# Side-chain swaps in a minibinder against a DUF1877 family protein

The target was a DUF1877 family protein from Verrucomicrobiaceae.

Target sequence: MLFPEDDTEFEAGRYLDIDKSWQIIHFLLTGDALDGDEPLCNAVMGGTEIGDVEVVYGPARFLLPEQVVEVATALTSISEDELWNRFDIEAARKAEIYPQGWTGSETDRSYVLNHFKCLKTYFVDAANAQEPVILYLS

Starting binder: QLPSPIVIITMSLRDPFKELFKNLNDDDDLDDEELERAYRRYNRYIRRRLIERVTEILEEEEERKRAAQ

Computed backbone of the complex, before any changes:
């Protein structure tokens, strides 16, 4: 037990957890498991590394407000149906998209698209408020 | 005056984290509720650290911009 159980002053900012949908969303947006072209790569795995905070699964990254606007604009140009039409079970399998086992079922579709909608909403809200965004693998 | 209005988006590796935590504590008997509490506690700490650090970065950027004018 290394950390206190409660710290309510910590949570004045907004946060979104996209759960285990992060790599499939990134893959559908960019065609790449971890890389890809700006601005869409910056929705999940991009940004500027924050190298001096120890995060277990690699450094966190941040986006400046103007980058957030670019990402929000790009995300709003993609409907949920357009995103899901990119799903290819063999491609996702070959790319070993976490947590693996994506079959394209209706359960997978609902899970992924519900998180995509939240991601889009959070980026649009952050862009409108001229807020930076922090991204990290927890 | 904390925290700044910063949005945090997290991408879960919850299951690998729980296995790592068991291994670091040499305790295979930790139940899932204890593991979930450890995971949440770790993430509260990390989010606080990240907000503090990015706030510093943005303040330093503003100072550099003012000094260059």

Nothing was assayed, and all structures and effects on binding were a model's predictions.

## I6Y+R47E+I51M

The I6Y+R47E+I51M mutant was predicted to be very harmful relative to the starting design, the first incumbent. Binder Tyr6 kept the packing on target Pro132 and Ile134, Glu47 hydrogen-bonded to target Tyr15 and Tyr136, and Met51 reached target Phe10. Binder Ile8 lost target Ile134, but the contacts did not explain so large a setback.

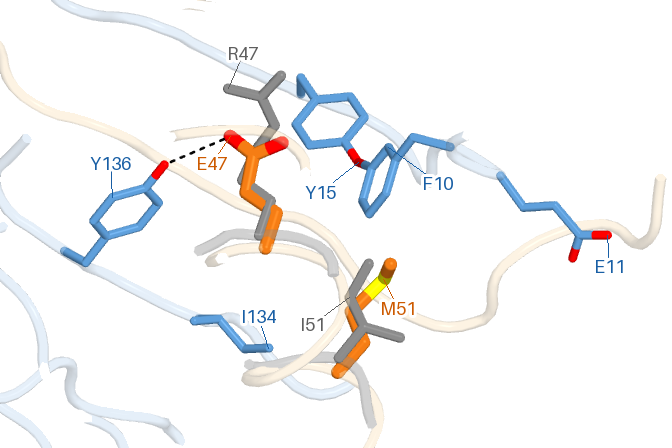
R47E and I51M near target Phe10, Tyr15 and Tyr136, with old side chains gray, new ones orange and target residues blue. The close-ups each come from a single predicted structure, whose polar contacts are dashed; the text follows the consensus of the predictions, so the two can differ.

## I9R+S12G+L13A

Together, I9R+S12G+L13A were expected to reduce affinity. Ile9, on the binder's strand, had rested among hydrophobic target residues including Leu119, Phe123 and Leu135. In a shifted pose, Arg9 instead paired with target Asp17, suggesting that this cluster disfavored charge. Loop residue Ala13 also lost leucine's packing against target Trp22, Tyr57 and Tyr98.

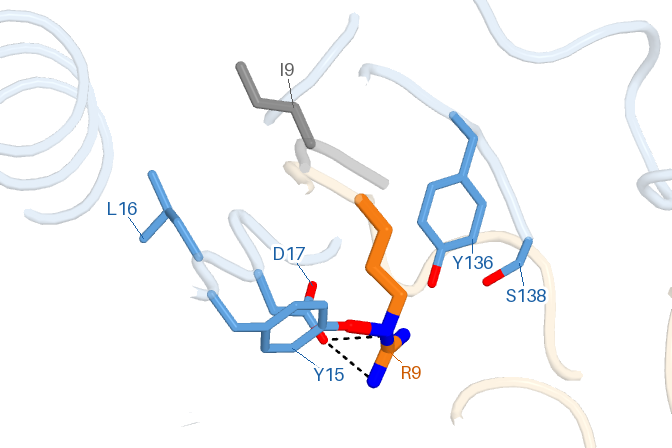
I9R near target Tyr15, Asp17 and Tyr136, with the old binder superposed on the new pose.

## Y39S+R44M+I46W

A large loss of affinity was predicted for Y39S+R44M+I46W, all in the second helix. Binder Tyr39 had hydrogen-bonded to target Ser138, and Ile46 had lain against target Val55 and Tyr136. The mutant could not be placed reliably, so lost hydrogen bonds and crowding by tryptophan remained conjectures.

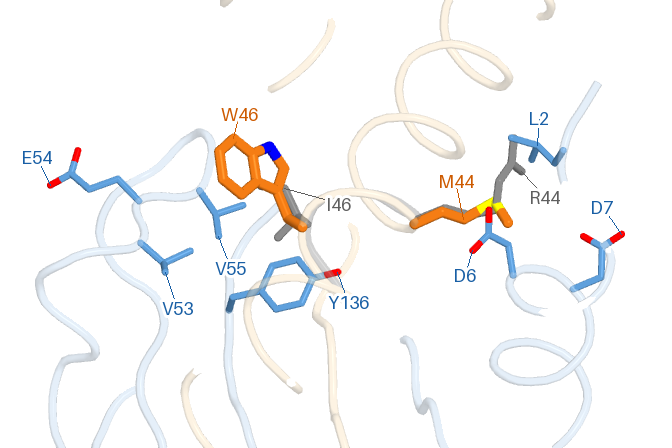
R44M and I46W near target Asp7, Val55 and Tyr136.

## R47I+R48Y+R53D

The helix swaps R47I+R48Y+R53D were predicted to be harmful. Binder position 47 lost target Tyr15, while position 53 lost target Val53 and its salt bridge to target Asp52. New packing by binder Tyr48 on target Phe3, Pro4 and Phe10 apparently did not compensate.

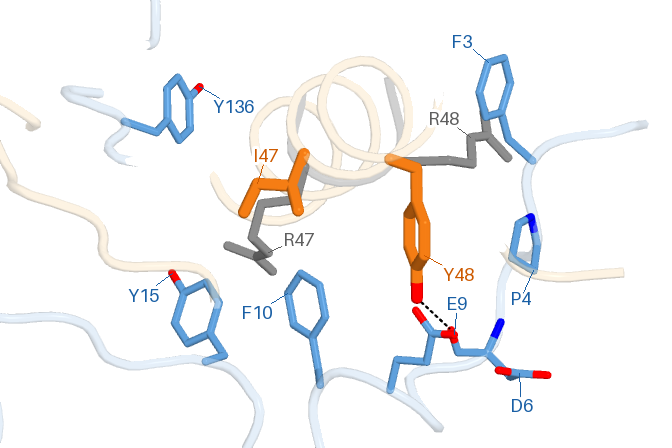
R47I and R48Y beside target Phe3, Phe10, Tyr15 and Tyr136.

## I8A+I46V+L58K

I8A+I46V+L58K was expected to reduce affinity sharply. Binder Ile8 and Ile46 had both contacted target Tyr136, and Leu58 had met target Pro132. Trimming two hydrophobic side chains and charging another plausibly removed too much packing, although no dependable pose emerged to show this.

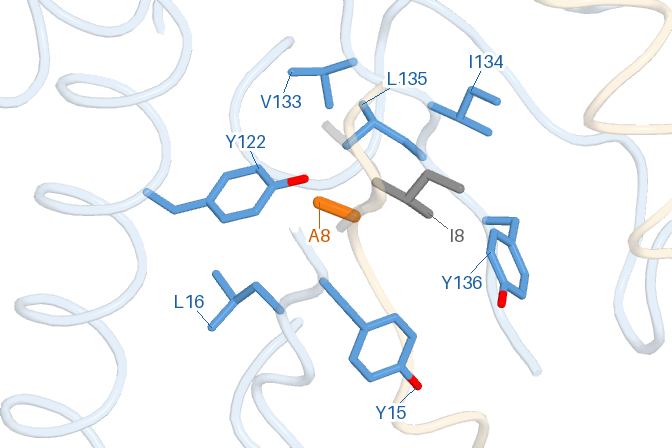
I8A beside target Tyr15, Ile134 and Tyr136.

## I8V+L13M+E61R

I8V+L13M+E61R was predicted to be helpful and became the incumbent. Binder Val8 retained the backbone hydrogen bonds to target Arg14 and Leu16 and added packing on target Tyr15. Flexible Met13 kept leucine's partners while reaching target Ser138, and Arg61, late in the second helix, gained target Leu64. Any of the three could have contributed.

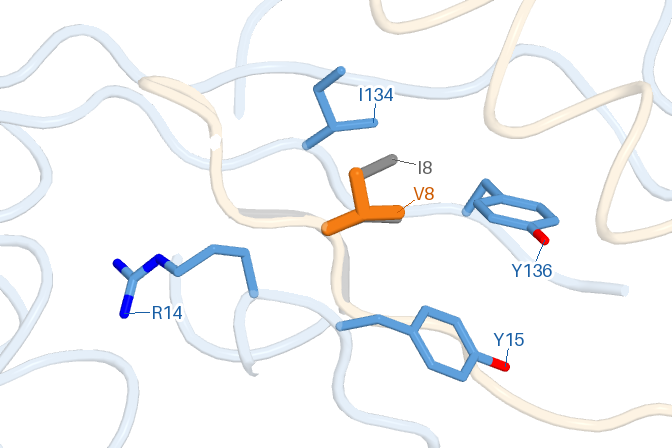
I8V among target Arg14, Tyr15, Ile134 and Tyr136.

## S4N+D15Y+I57Y

Lower affinity was expected from S4N+D15Y+I57Y. In the binder's first helix, Tyr15 could not reproduce aspartate's salt bridge with target Lys20, a likely cost. Binder Asn4 gained a hydrogen bond to the backbone of target Ala129, and binder Tyr57 stayed against target Phe62.

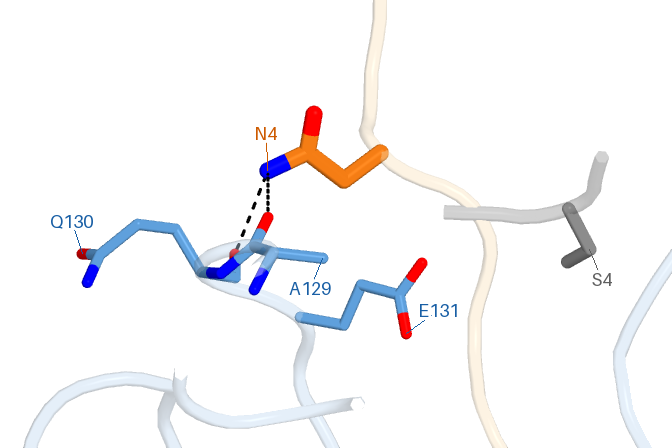
S4N near target Ala129 and Glu131, with the old binder superposed on the new pose.

## T10Q+M13I+R41E

The prediction for T10Q+M13I+R41E was harmful. Binder Gln10 preserved threonine's strand contacts, and position 41 had only grazed the target. Ile13 gained a backbone hydrogen bond with target Ser138 but lost target Trp22, perhaps because its beta-branched side chain fitted that site poorly.

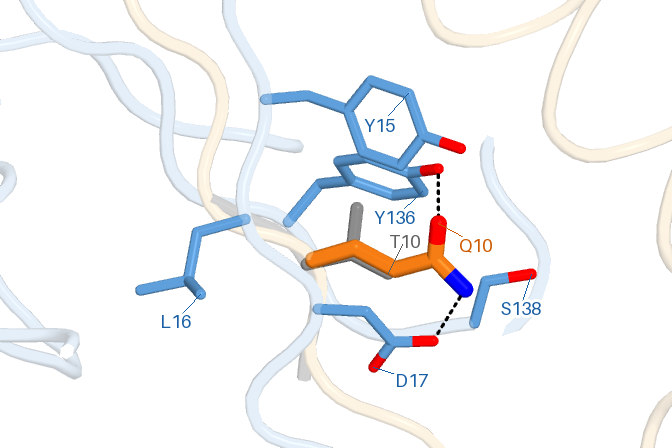
T10Q beside target Tyr15, Asp17 and Tyr136.

## T10Q+M11L+K18Y

T10Q+M11L+K18Y was expected to enhance affinity, and all three swaps joined the incumbent. This time the amide of binder Gln10 hydrogen-bonded to target Tyr15 as well as Tyr136. Leu11 occupied methionine's hydrophobic site at target Ile18, Trp22 and Val44, while binder Tyr18 made no lasting contact. Having also appeared in the preceding mutant, T10Q could not be credited alone.

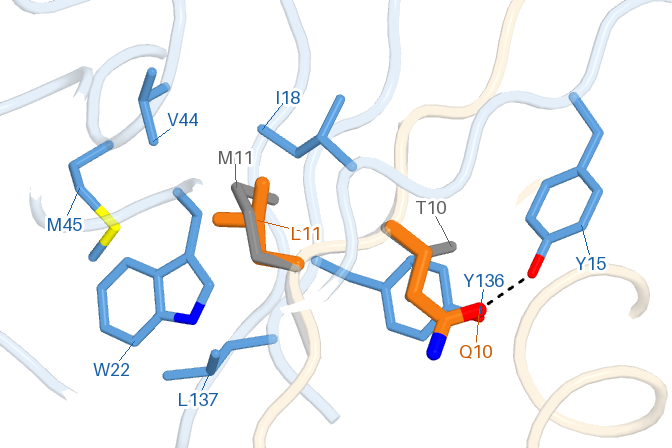
M11L and T10Q among target Tyr15, Ile18, Trp22, Val44 and Tyr136.

## Q1N+L11K+M13K

The Q1N+L11K+M13K combination was predicted to be harmful. Binder Leu11 and Met13 had both pressed against target Trp22 and Leu137, whereas the lysines only skimmed the target in an altered pose. Their charges probably suited these nonpolar surfaces poorly. Binder position 1 stayed outside the interface.

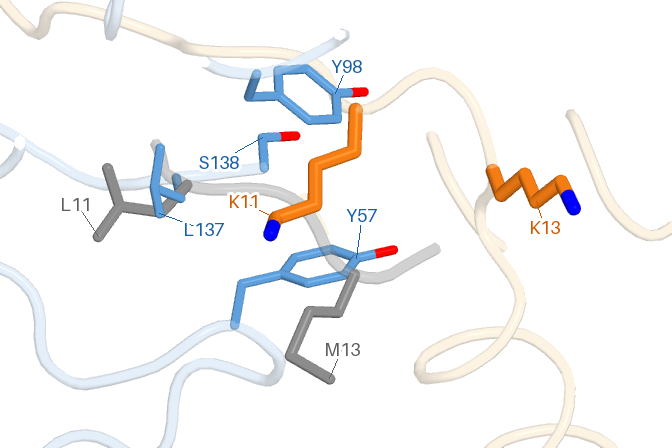
L11K and M13K near target Tyr57, Tyr98 and Leu137, with the old binder superposed on the new pose.

## L2S+P3N+R53E

L2S+P3N+R53E was predicted to be harmless but no improvement, so the incumbent stood. Binder positions 2 and 3 had no persistent partners. Glu53 retained packing on target Ile50 and Val53 while replacing the salt bridge to target Asp52 with a like-charge approach, suggesting that the bridge was dispensable.

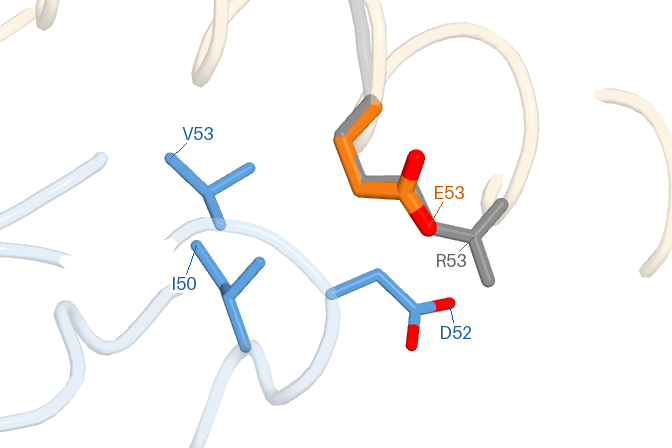
R53E beside target Ile50, Asp52 and Val53.

## P5K+I6S+R49P

Predicted affinity fell steeply with P5K+I6S+R49P. Binder Ile6 had covered target Pro132 and Ile134, while Pro5 and Arg49 were peripheral. No trustworthy pose was obtained; serine may have surrendered that packing, and proline may have disrupted the second helix.

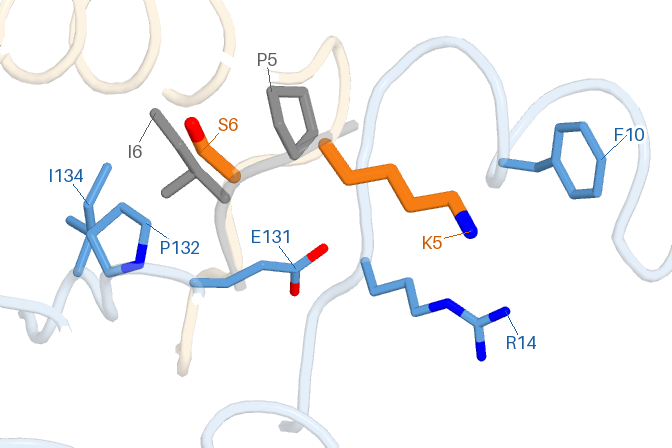
I6S and P5K near target Glu131, Pro132 and Ile134.

## L2Y+P5N+Q10I

L2Y+P5N+Q10I was expected to reduce affinity. Binder Ile10 kept glutamine's packing and backbone pairing, but its nonpolar side chain could not hydrogen-bond to target Tyr15 or Tyr136. That loss may have outweighed gains such as the contact of binder Asn5 with target Glu131.

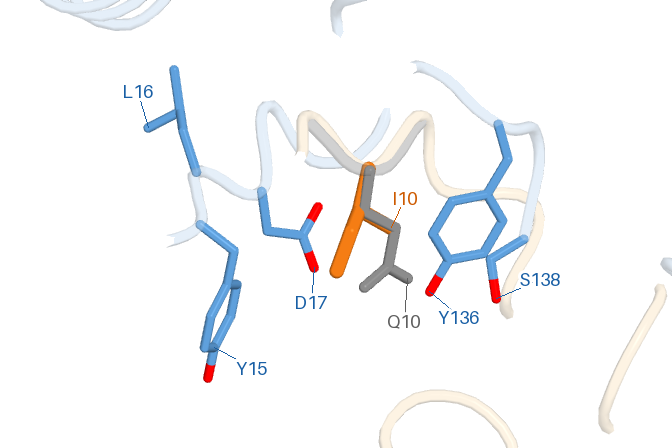
Q10I beside target Tyr15, Asp17 and Tyr136.

## L2S+L11K+N25L

A harmful effect was predicted for L2S+L11K+N25L. Here binder Lys11 stayed in leucine's site and hydrogen-bonded to the backbone of target Val44, probably too little return for burying a charge. L2S had appeared in a neutral mutant and Leu25 scarcely met the target, leaving lysine the likeliest cause.

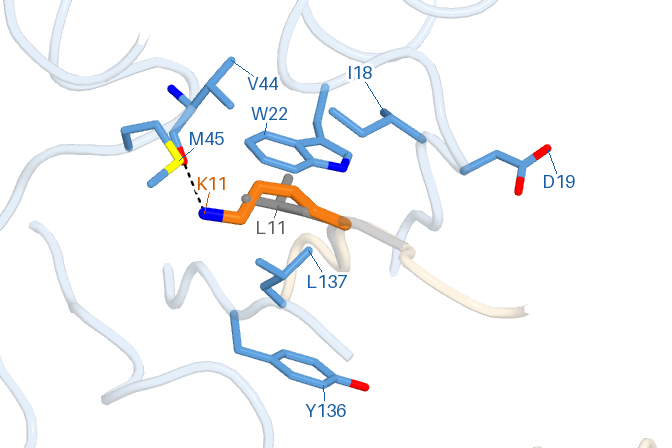
L11K among target Ile18, Trp22, Val44 and Met45.

## V8Y+S12R+N43W

V8Y+S12R+N43W was expected to reduce affinity greatly. Binder Arg12 gained a salt bridge with target Asp17, but Trp43 gave up asparagine's hydrogen bonds to target Tyr136 and Ser138. The binder moved, and its Ile9 lost target Leu119, possibly because the bulky Tyr8 and Trp43 crowded the interface.

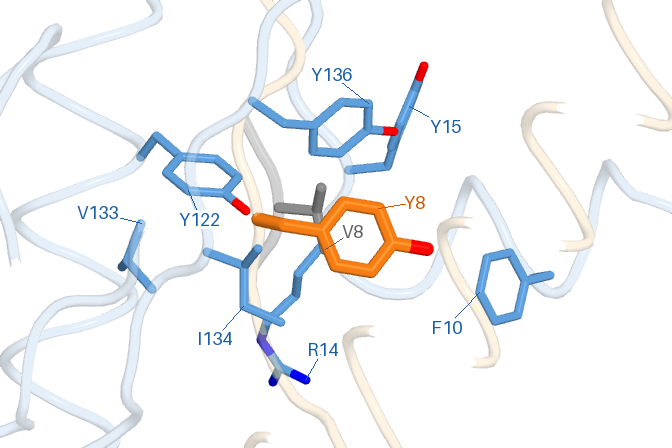
V8Y among target Arg14, Tyr15, Tyr122 and Ile134.

## P5D+N25Q+R44E

The P5D+N25Q+R44E swaps were predicted to be harmless, without advantage, and were not carried forward. Binder positions 25 and 44 lacked stable contacts before and after. Asp5 approached the similarly charged target Glu131, apparently a tolerable arrangement at the interface's edge.

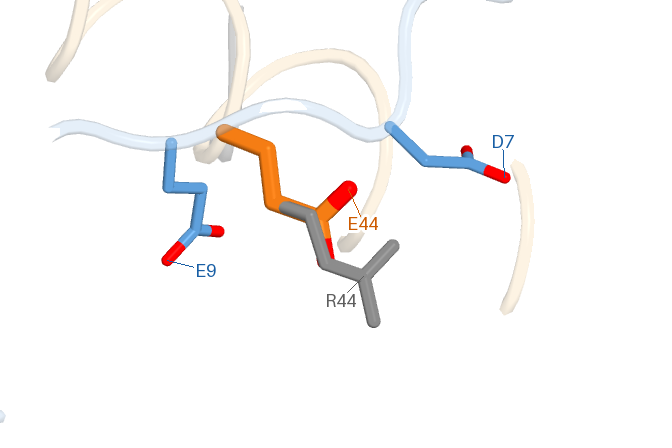
R44E near target Asp7 and Glu9.

## The resulting design

The overall best design carried I8V+T10Q+M11L+L13M+K18Y+E61R. Its interface was confidently modelled, and the swaps together were expected to enhance affinity greatly over the start.

Final binder: QLPSPIVVIQLSMRDPFYELFKNLNDDDDLDDEELERAYRRYNRYIRRRLIERVTEILEEREERKRAAQ

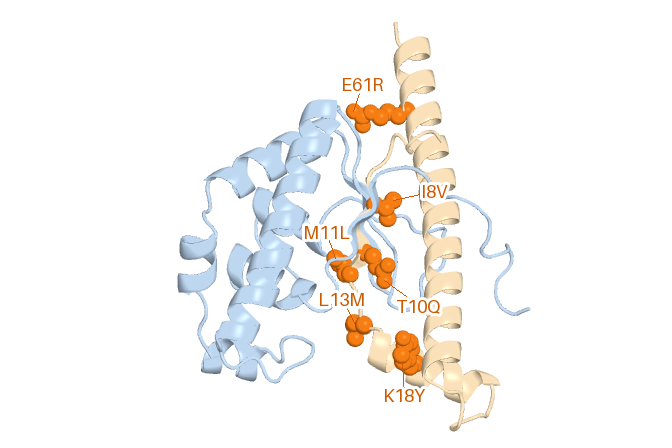
The whole final complex, with the target pale blue, the binder pale orange and side chains differing from the start as orange spheres.

## What the target wanted from a binder

The predictions favored a binder strand, residues 7 to 11, whose backbone paired with target Arg14 to Ile18 on one side and Pro132 to Ser138 on the other. Because swaps were always grouped, individual preferences were inferences. The favored binder had hydrophobic Ile6, Val7 and Ile9, valine or isoleucine at 8, a hydrogen-bonding glutamine or threonine at 10, and leucine or methionine at 11 and 13, both reaching target Trp22.

Beyond this segment, the predictions favored keeping binder Asp15 opposite target Lys20. The second helix offered hydrogen bonds from Tyr39, Asn43 and Arg47 and a hydrophobic face of Ile46, Leu50, Val54, Ile57 and Leu58. Acidic residues were tolerated at binder positions 5, 44 and 53.

Features to avoid, each associated with lower predicted affinity, were positive charge at binder positions 9, 11 or 13, alanine or isoleucine at 13, much smaller or larger side chains at 6 or 8, tryptophan at 43 or 46, and proline within the second helix.